Mutations in a minibinder directed at a HepT-like protein

The target is a HepT-like domain-containing protein from Chloroflexota.

Target sequence: MIPRYQVYREKIATEFASIRRAADKARQAFQNSKRGGQDESFYLDSAALNAYGFYTGVERLFEWLTREFDEAVPGGSAWHCELLERMTIAVPDVRPAVIRVTTRDALEEYLRFRHIVRNSCACEFESGRIADLVNSLPQVLQDLEADLEKFREFLNAAKRADESPEQ

Starting binder sequence: DDEKEEFFEDFFKLLLEMAGDAYDKGKINKEEYKEYQDRLKNLKKKINEVMSGDDDDDSDEILRELLKELVEILKELLRA

The predicted pose of the binder on its target:
Amino acid sequence: MIPRYQVYREKIATEFASIRRAADKARQAFQNSKRGGQDESFYLDSAALNAYGFYTGVERLFEWLTREFDEAVPGGSAWHCELLERMTIAVPDVRPAVIRVTTRDALEEYLRFRHIVRNSCACEFESGRIADLVNSLPQVLQDLEADLEKFREFLNAAKRADESPEQ
Amino acid sequence: DDEKEEFFEDFFKLLLEMAGDAYDKGKINKEEYKEYQDRLKNLKKKINEVMSGDDDDDSDEILRELLKELVEILKELLRA
Repeated sequence: MIPRYQVYREKIATEFASIRRAADKARQAFQNSKRGGQDESFYLDSAALNAYGFYTGVERLFEWLTREFDEAVPGGSAWHCELLERMTIAVPDVRPAVIRVTTRDALEEYLRFRHIVRNSCACEFESGRIADLVNSLPQVLQDLEADLEKFREFLNAAKRADESPEQ
Repeated sequence: DDEKEEFFEDFFKLLLEMAGDAYDKGKINKEEYKEYQDRLKNLKKKINEVMSGDDDDDSDEILRELLKELVEILKELLRA
């Protein structure tokens, strides 16, 4: 295996574990909010902020992948959307697509939520908005995990290419 | 109560990581990064003081105001 690609495979696994932990905390906080009582608003805030933390973790991983494989990082006011779009595009002779379009579409719901958090009053998140995001997390995680495993397989195959000359 | 303490610790960690990332990317300078660190340290002290005192309606209102300040830091870092 190319030594830096083994490091990349481990980095992806480590970062995904952190992403999963944020999603798990969001789900647990939302479950706690369903019990009602005086702490309901606090648990809704916790669920919202952990769901945001999930997305921040995904974005950080994708920015890192862009730096390692692509020469230019997206800039300008639309860079968040451009980053997600870039992850669906294969770069010839460099890398395959990192995620499927359906995974990108699901992640865009969390990017939209990021904008809502940025513009909202603190501690005023509505249960219905949070429920939709949190209930989608298990499927988004499963889809993201599958996509990242395919990318990690590409990195492993590059190891085998180094050991066997291509015809 | 323990869950509230864990939440604030996680939120501080998230905000410190975001401030560090903004500094590493050149979106904020060293002085701005230090100011975020100092603001977060100060808010952490205030929150810990309120949480170590008596649980009452006044304590909950103070924590809510301190959470608003944390959310303002989040909004600032999101603009970067």

Every structure and every verdict on binding described here comes from computation, and none from measurement.

The first mutant carries Lys75Phe, in the binder's third helix. The starting design cannot be placed reliably on the target, so its residues have no known partners. Taken on its own, Lys75Phe appears to disfavor binding in the prediction. The mutant also lacks a dependable placement, leaving no contacts to explain the decline.

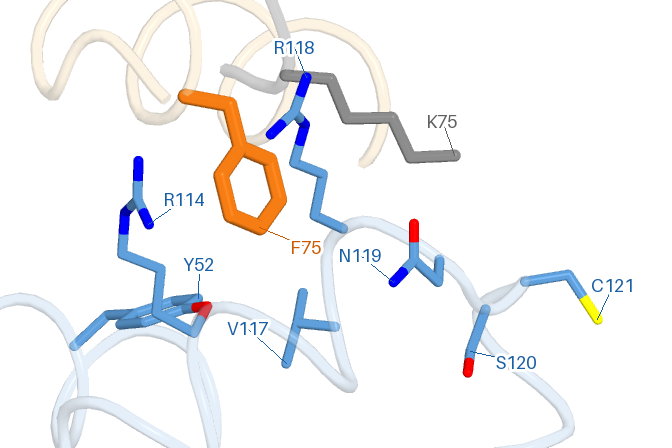
Lys75Phe near target Val117, Arg118 and Ser120, with the old side chain gray, the new one orange and target residues blue. Throughout, dashed lines are the polar contacts of just the one model drawn; the text counts only contacts that most of the models share.

Asp60Val replaces an acid in the third helix, again with no known partner. The variant's affinity for the target is estimated to be close to that of the running best, which remains the starting design. Val60 only grazes target Gln38 and Asp39, probably too lightly to matter.

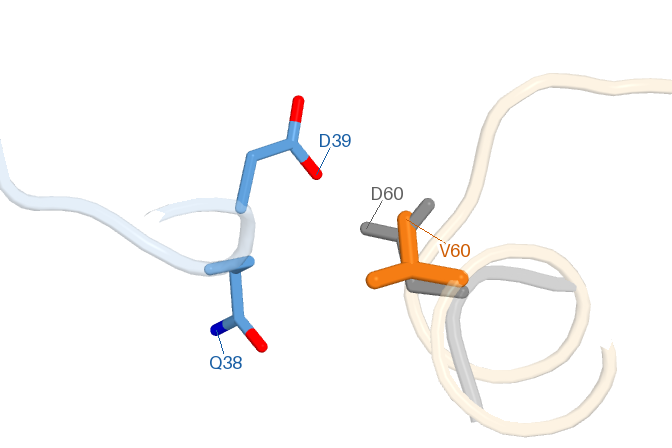
Asp60Val beside target Gln38 and Asp39, with the old binder superimposed on the new pose.

Lys4Arg, in the first helix, is next combined with Lys75Phe; neither lysine has established contacts. In this model, the pair appears to leave the binder worse at binding the target. Its position remains uncertain, and the arginine evidently does not rescue the phenylalanine mutant.

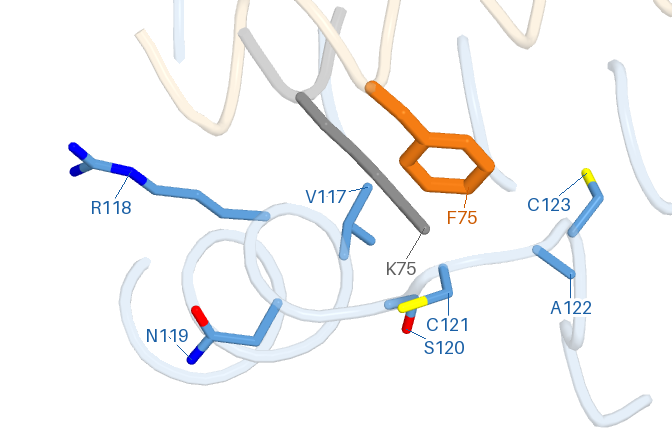
Lys75Phe near target residues Val117 to Cys123.

Lys4Ala and Leu78Arg remove a positive charge from the first helix and add one to the third, at sites without known partners. The prediction is that they likely make a looser binder than the running best. No credible binding mode emerges, and neither mutation can be singled out.

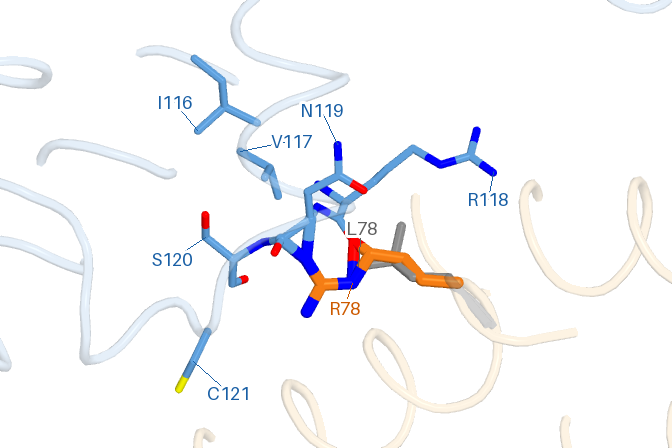
Leu78Arg near target Ile116 to Cys121, with the old binder superimposed on the new pose.

Lys4Arg returns with Glu17Gln, both in the first helix, where the original contacts are undefined. Taken together, they appear binding-neutral in the calculation. Keeping one charge while neutralizing another leaves the placement unresolved, and the starting design is retained.

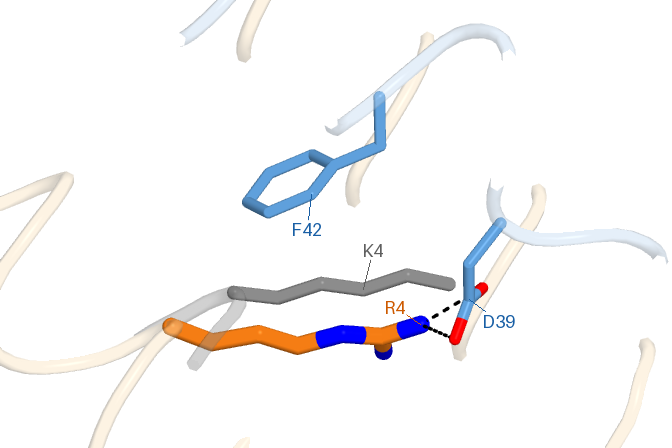
Lys4Arg near target Asp39 and Phe42.

Phe11Leu trims a hydrophobic side chain in the first helix, and Lys27Asn removes a charge from the following loop. Neither original residue has an assignable partner. This variant's affinity is estimated to be similar to that of the running best. It too finds no convincing position and is set aside.

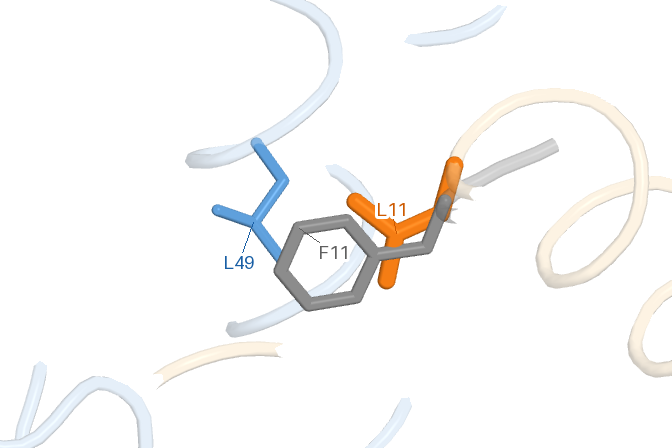
Phe11Leu near target Leu49.

Lys4Met and Leu78Lys exchange charged and nonpolar character at two sites whose contacts are still unknown. In this model, they appear to leave the binder less able to bind the target. With the complex poorly defined, there is no structural explanation.

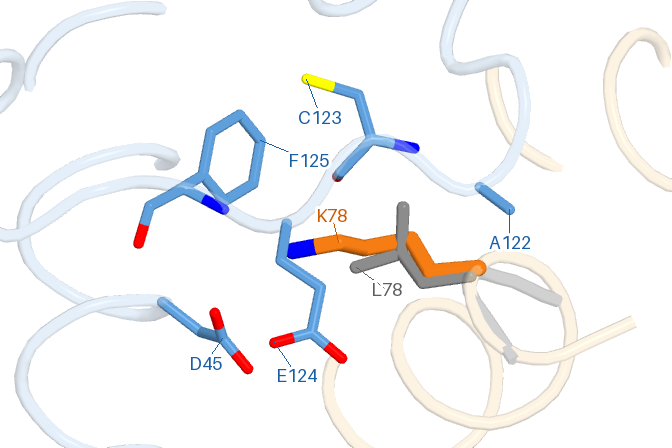
Leu78Lys near target Asp45 and Ala122 to Phe125, with the old binder superimposed on the new pose.

Met18Glu puts an acid in the first helix, and Ala80His alters the binder's last residue; neither site has a known contact beforehand. By prediction, the pair likely makes a tighter binder than the running best, and both mutations are carried forward. The binder now has a credible placement, with Glu18 hydrogen-bonded to target Tyr52, while His80 makes no lasting contact. A carboxylate suits a tyrosine hydroxyl and may help set the orientation, although Met18Glu is not tested alone.

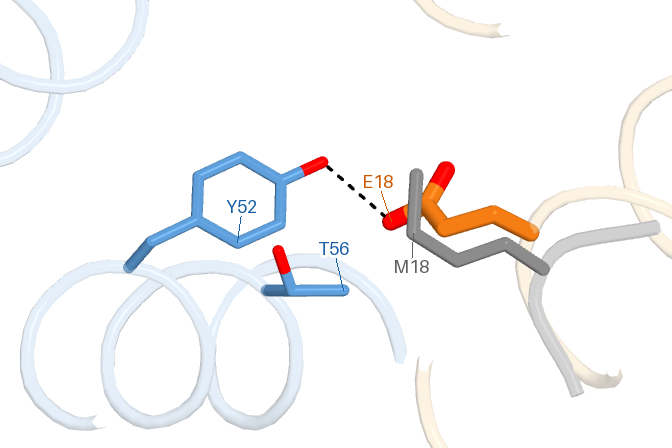
Met18Glu beside target Tyr52 and Thr56.

Leu74Ala and Lys75Ile alter neighbors in the third helix. Leu74 rests against target Tyr52, while Lys75 brushes target Val117, Arg118, Ser120 and Cys121. Taken together, the mutations appear to disfavor modelled binding. The reliable placement is lost. Alanine may be too short to cover the tyrosine ring, though the β-branched isoleucine could also contribute.

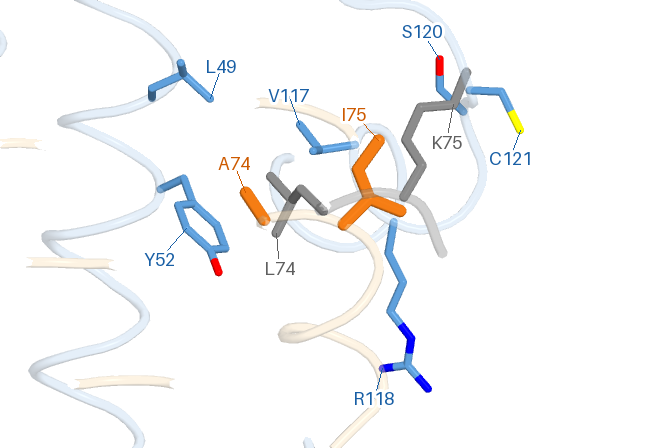
Leu74Ala and Lys75Ile near target Leu49, Tyr52, Val117 and Arg118.

Phe7His changes a first-helix ring that lies against target Phe42, Ser46 and Leu49. The variant's affinity is estimated to be higher than that of the running best, which it replaces. His7 forms a hydrogen bond with target Ser46. Binder Lys4, Phe11 and Glu18 gain packing against target Tyr43, Ser46 and Tyr52, respectively, while binder Val71 leaves target Ala122. Histidine probably suits this partly polar site because it keeps a flat ring while offering the serine a partner, letting the helix settle closer.

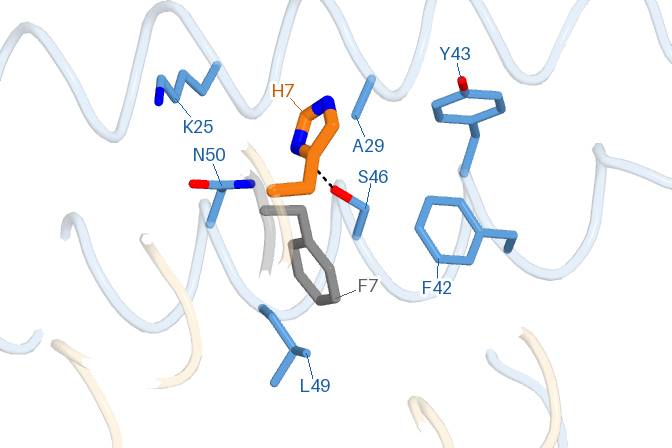
Phe7His among target Phe42, Tyr43, Ser46 and Leu49.

The next mutant combines Lys4Arg and Leu78Ala. Lys4 forms a salt bridge with target Asp39 and lies along Phe42 and Tyr43; Leu78 touches target Tyr52, Val117 and Arg118. In this model, the pair appears to leave the binder worse at binding. Arg4 keeps the aromatic contacts but loses the salt bridge, and Ala78 no longer reaches Val117. Binder Leu14 and Glu18 also lose target Tyr52, although binder Leu74 gains target Leu49. Losses at both ends of the interface plausibly add up, but their shares cannot be separated.

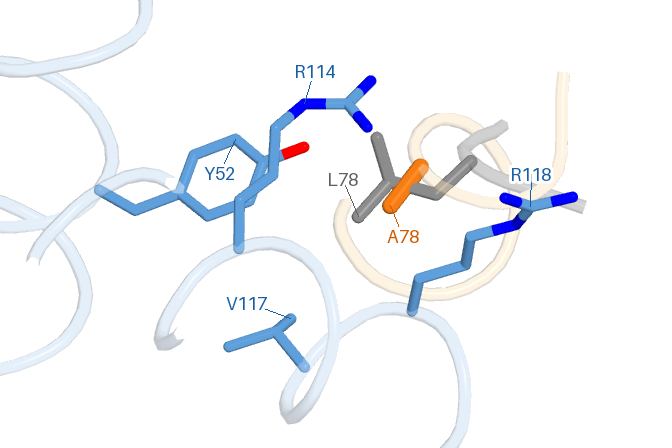
Leu78Ala near target Tyr52, Val117 and Arg118.

Phe8Tyr adds a hydroxyl to a first-helix ring touching target Phe42, and Leu74Val shortens a side chain touching target Tyr52 and Val117. The prediction is that they likely make a much looser binder than the running best. The complex is no longer well defined. Both mutants that shorten Leu74 share this result, suggesting that its reach matters, though each has a second mutation. Here, burying the new hydroxyl could also be costly.

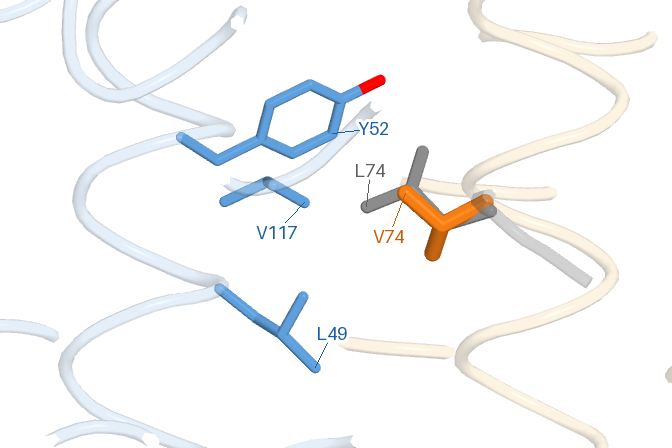
Leu74Val near target Leu49, Tyr52 and Val117.

Asp10Gln and Lys13Gln neutralize two first-helix residues. Asp10 forms salt bridges with target Arg21 and Lys25, whereas Lys13 has no persistent partner. Taken together, they appear binding-neutral in the model and are not kept. Gln10 only skims target Arg21, Ala22, Lys25 and Asn50. Elsewhere, binder His7 and Lys68 gain contact with target Ala29 and Cys123, and binder Lys75 hydrogen-bonds to the backbone of target Ala122. These gains may offset the lost salt bridges, or those bridges may contribute little.

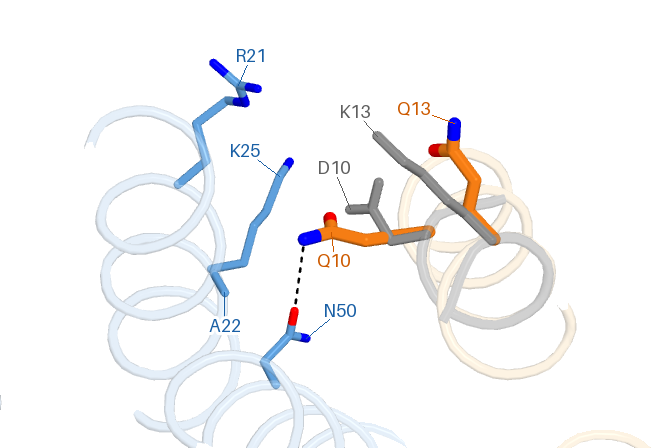
Asp10Gln and Lys13Gln with target Arg21, Ala22, Lys25 and Asn50.

Lys68Val replaces a third-helix lysine that forms a salt bridge with target Asp45. The variant's affinity is estimated to be lower than that of the running best. Val68 scarcely reaches the aspartate, and binder Arg64 loses its hydrogen bond to the backbone of target Gln38. A short, uncharged side chain probably leaves this acidic site without a suitable partner and loosens the neighboring helical turn.

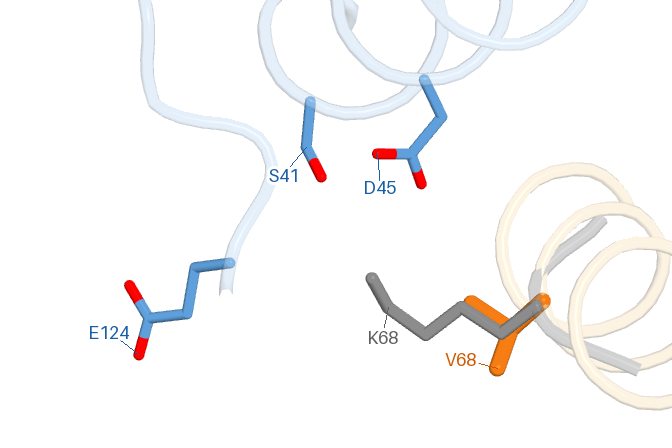
Lys68Val near target Ser41, Asp45 and Glu124.

Phe11Met and Leu14Phe reshape the nonpolar face of the first helix. Phe11 contacts target Ser46 and Leu49, and Leu14 contacts target Tyr52 and Gly53. In this model, the pair appears to leave the binder poorer at binding. Met11 keeps the same partners, while Phe14 additionally reaches target Leu49 and Thr56. Binder Glu3, His7 and Glu18 gain contacts with target Arg35, Ala29 and Thr56, but Glu18 loses Tyr52 and binder Asp10 loses its bridge to target Arg21. The larger ring may shift the helix, so that wider contact comes with a poorer fit.

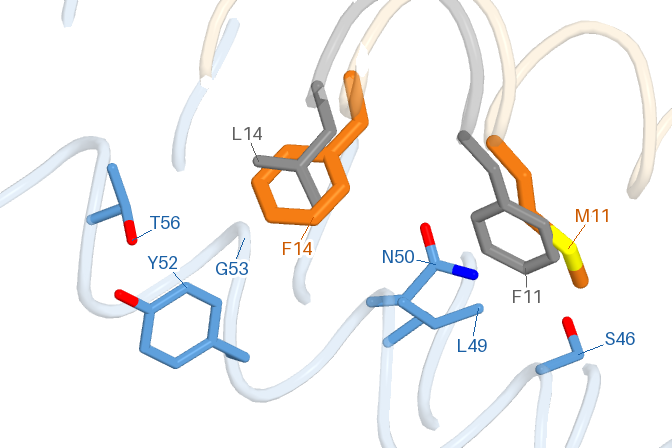
Phe11Met and Leu14Phe against target Ser46, Leu49, Tyr52, Gly53 and Thr56.

His7Ser and Glu18Ile change two polar contacts of the first helix. His7 hydrogen-bonds to target Ser46, and Glu18 to target Tyr52 and Thr56. By prediction, they likely make a far looser binder than the running best. The mutant cannot be positioned with confidence. Serine is polar but lacks the reach and ring of histidine, and isoleucine's side chain cannot form hydrogen bonds, so either or both could be responsible.

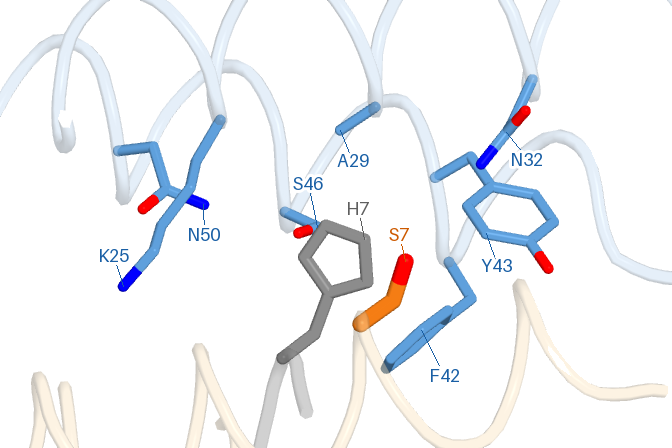
His7Ser near target Phe42, Tyr43, Ser46 and Asn50.

Lys75Phe and Leu78Ala are now combined near the end of the third helix. Lys75 hydrogen-bonds to target Ser120 and the backbone of Ser120 and Cys121, while Leu78 touches target Tyr52, Val117 and Arg118. Taken together, they appear to favor modelled binding, and the mutant becomes the running best. Phe75 nestles among target Val117, Ser120, Cys123 and Phe125, and Ala78 retains Val117 and Arg118. Binder Glu18 and Val71 gain packing against target Thr56 and Asp45, and binder Arg64 forms a salt bridge with target Asp39. Binder Leu14 and Glu18 both release target Tyr52, so the Glu18 hydrogen bond to it seems dispensable here.

The aromatic ring plausibly fills a largely nonpolar patch, with the small alanine giving it room. Yet both mutations appeared earlier in mutants predicted to bind worse: Lys75Phe in the poorly placed starting design, and Leu78Ala alongside Lys4Arg. Their benefit therefore seems to depend on each other, on an already positioned binder, or on both.

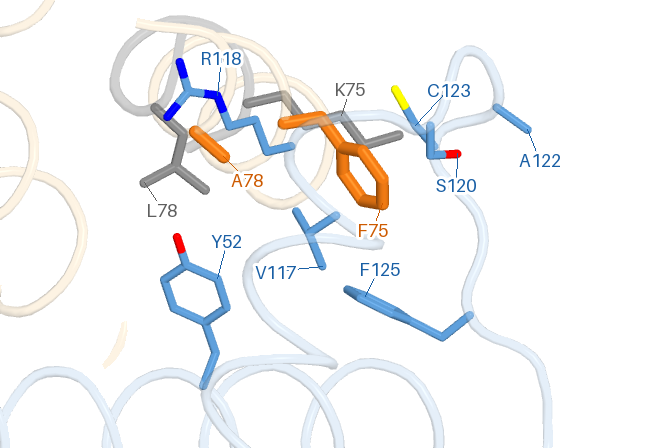
Lys75Phe and Leu78Ala against target Val117, Arg118, Ser120, Cys123 and Phe125.

Lys4Arg and Lys68Arg each preserve a positive charge. Lys4 bridges to target Asp39 and touches Phe42 and Tyr43, while Lys68 bonds with target Ser41 and Asp45. This variant's affinity is estimated to be below that of the running best. Arg4 keeps only Phe42. Arg68 retains the Asp45 salt bridge but trades Ser41 for the backbone of target Cys123. Binder Arg64 also loses target Asp39 and Phe42, and binder Glu72 loses Cys123. The bulkier guanidinium groups may disturb the network around Asp39, suggesting that shape matters as well as charge.

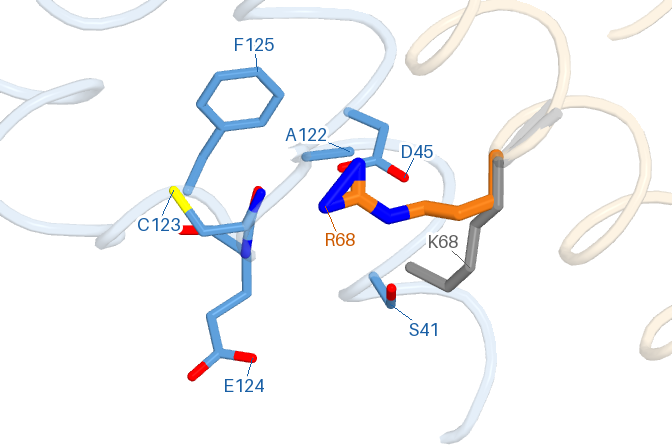
Lys68Arg near target Ser41, Asp45 and Cys123.

The best design overall carries Phe7His, Met18Glu, Lys75Phe, Leu78Ala and Ala80His. It is predicted to bind far better than the starting design, through a confidently modelled interface.

Final binder sequence: DDEKEEHFEDFFKLLLEEAGDAYDKGKINKEEYKEYQDRLKNLKKKINEVMSGDDDDDSDEILRELLKELVEILFELARH

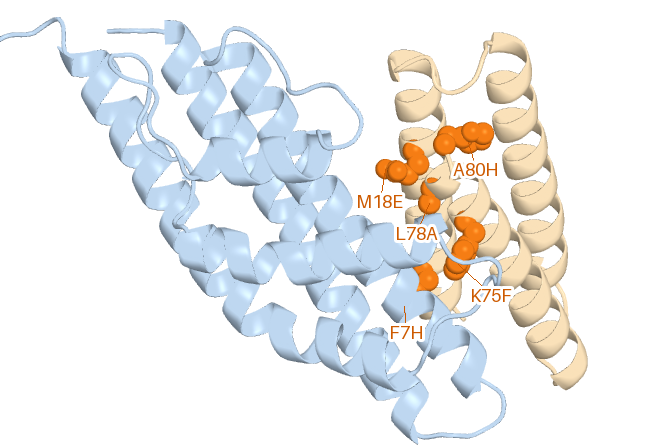
The whole final complex, with the target pale blue, the binder pale orange and side chains that differ from the start as orange spheres.

The predictions favor a binder whose first and third helices cover target Phe42, Leu49 and Tyr52 with nonpolar side chains. Binder Phe8, Phe11, Leu14, Leu67, Val71 and Leu74 supply this surface, although positions 67 and 71 are not varied. Position 7 favors histidine, a ring able to hydrogen-bond with target Ser46. Glutamate at 18, beside target Thr56, is favored on the evidence of paired mutations. Once the binder is positioned, phenylalanine at 75 with alanine at 78 suits the target patch around Val117, Cys123 and Phe125.

At the edge, the predictions favor lysines at binder positions 4 and 68, facing target Asp39 and Asp45, while the acid at position 10 seems replaceable. They argue against valine at 68 and, less decisively because the mutations come in pairs, against shortening Leu74, enlarging Leu14, adding a hydroxyl to Phe8, removing the polar groups of His7's ring and Glu18 together, or substituting arginine for these two lysines.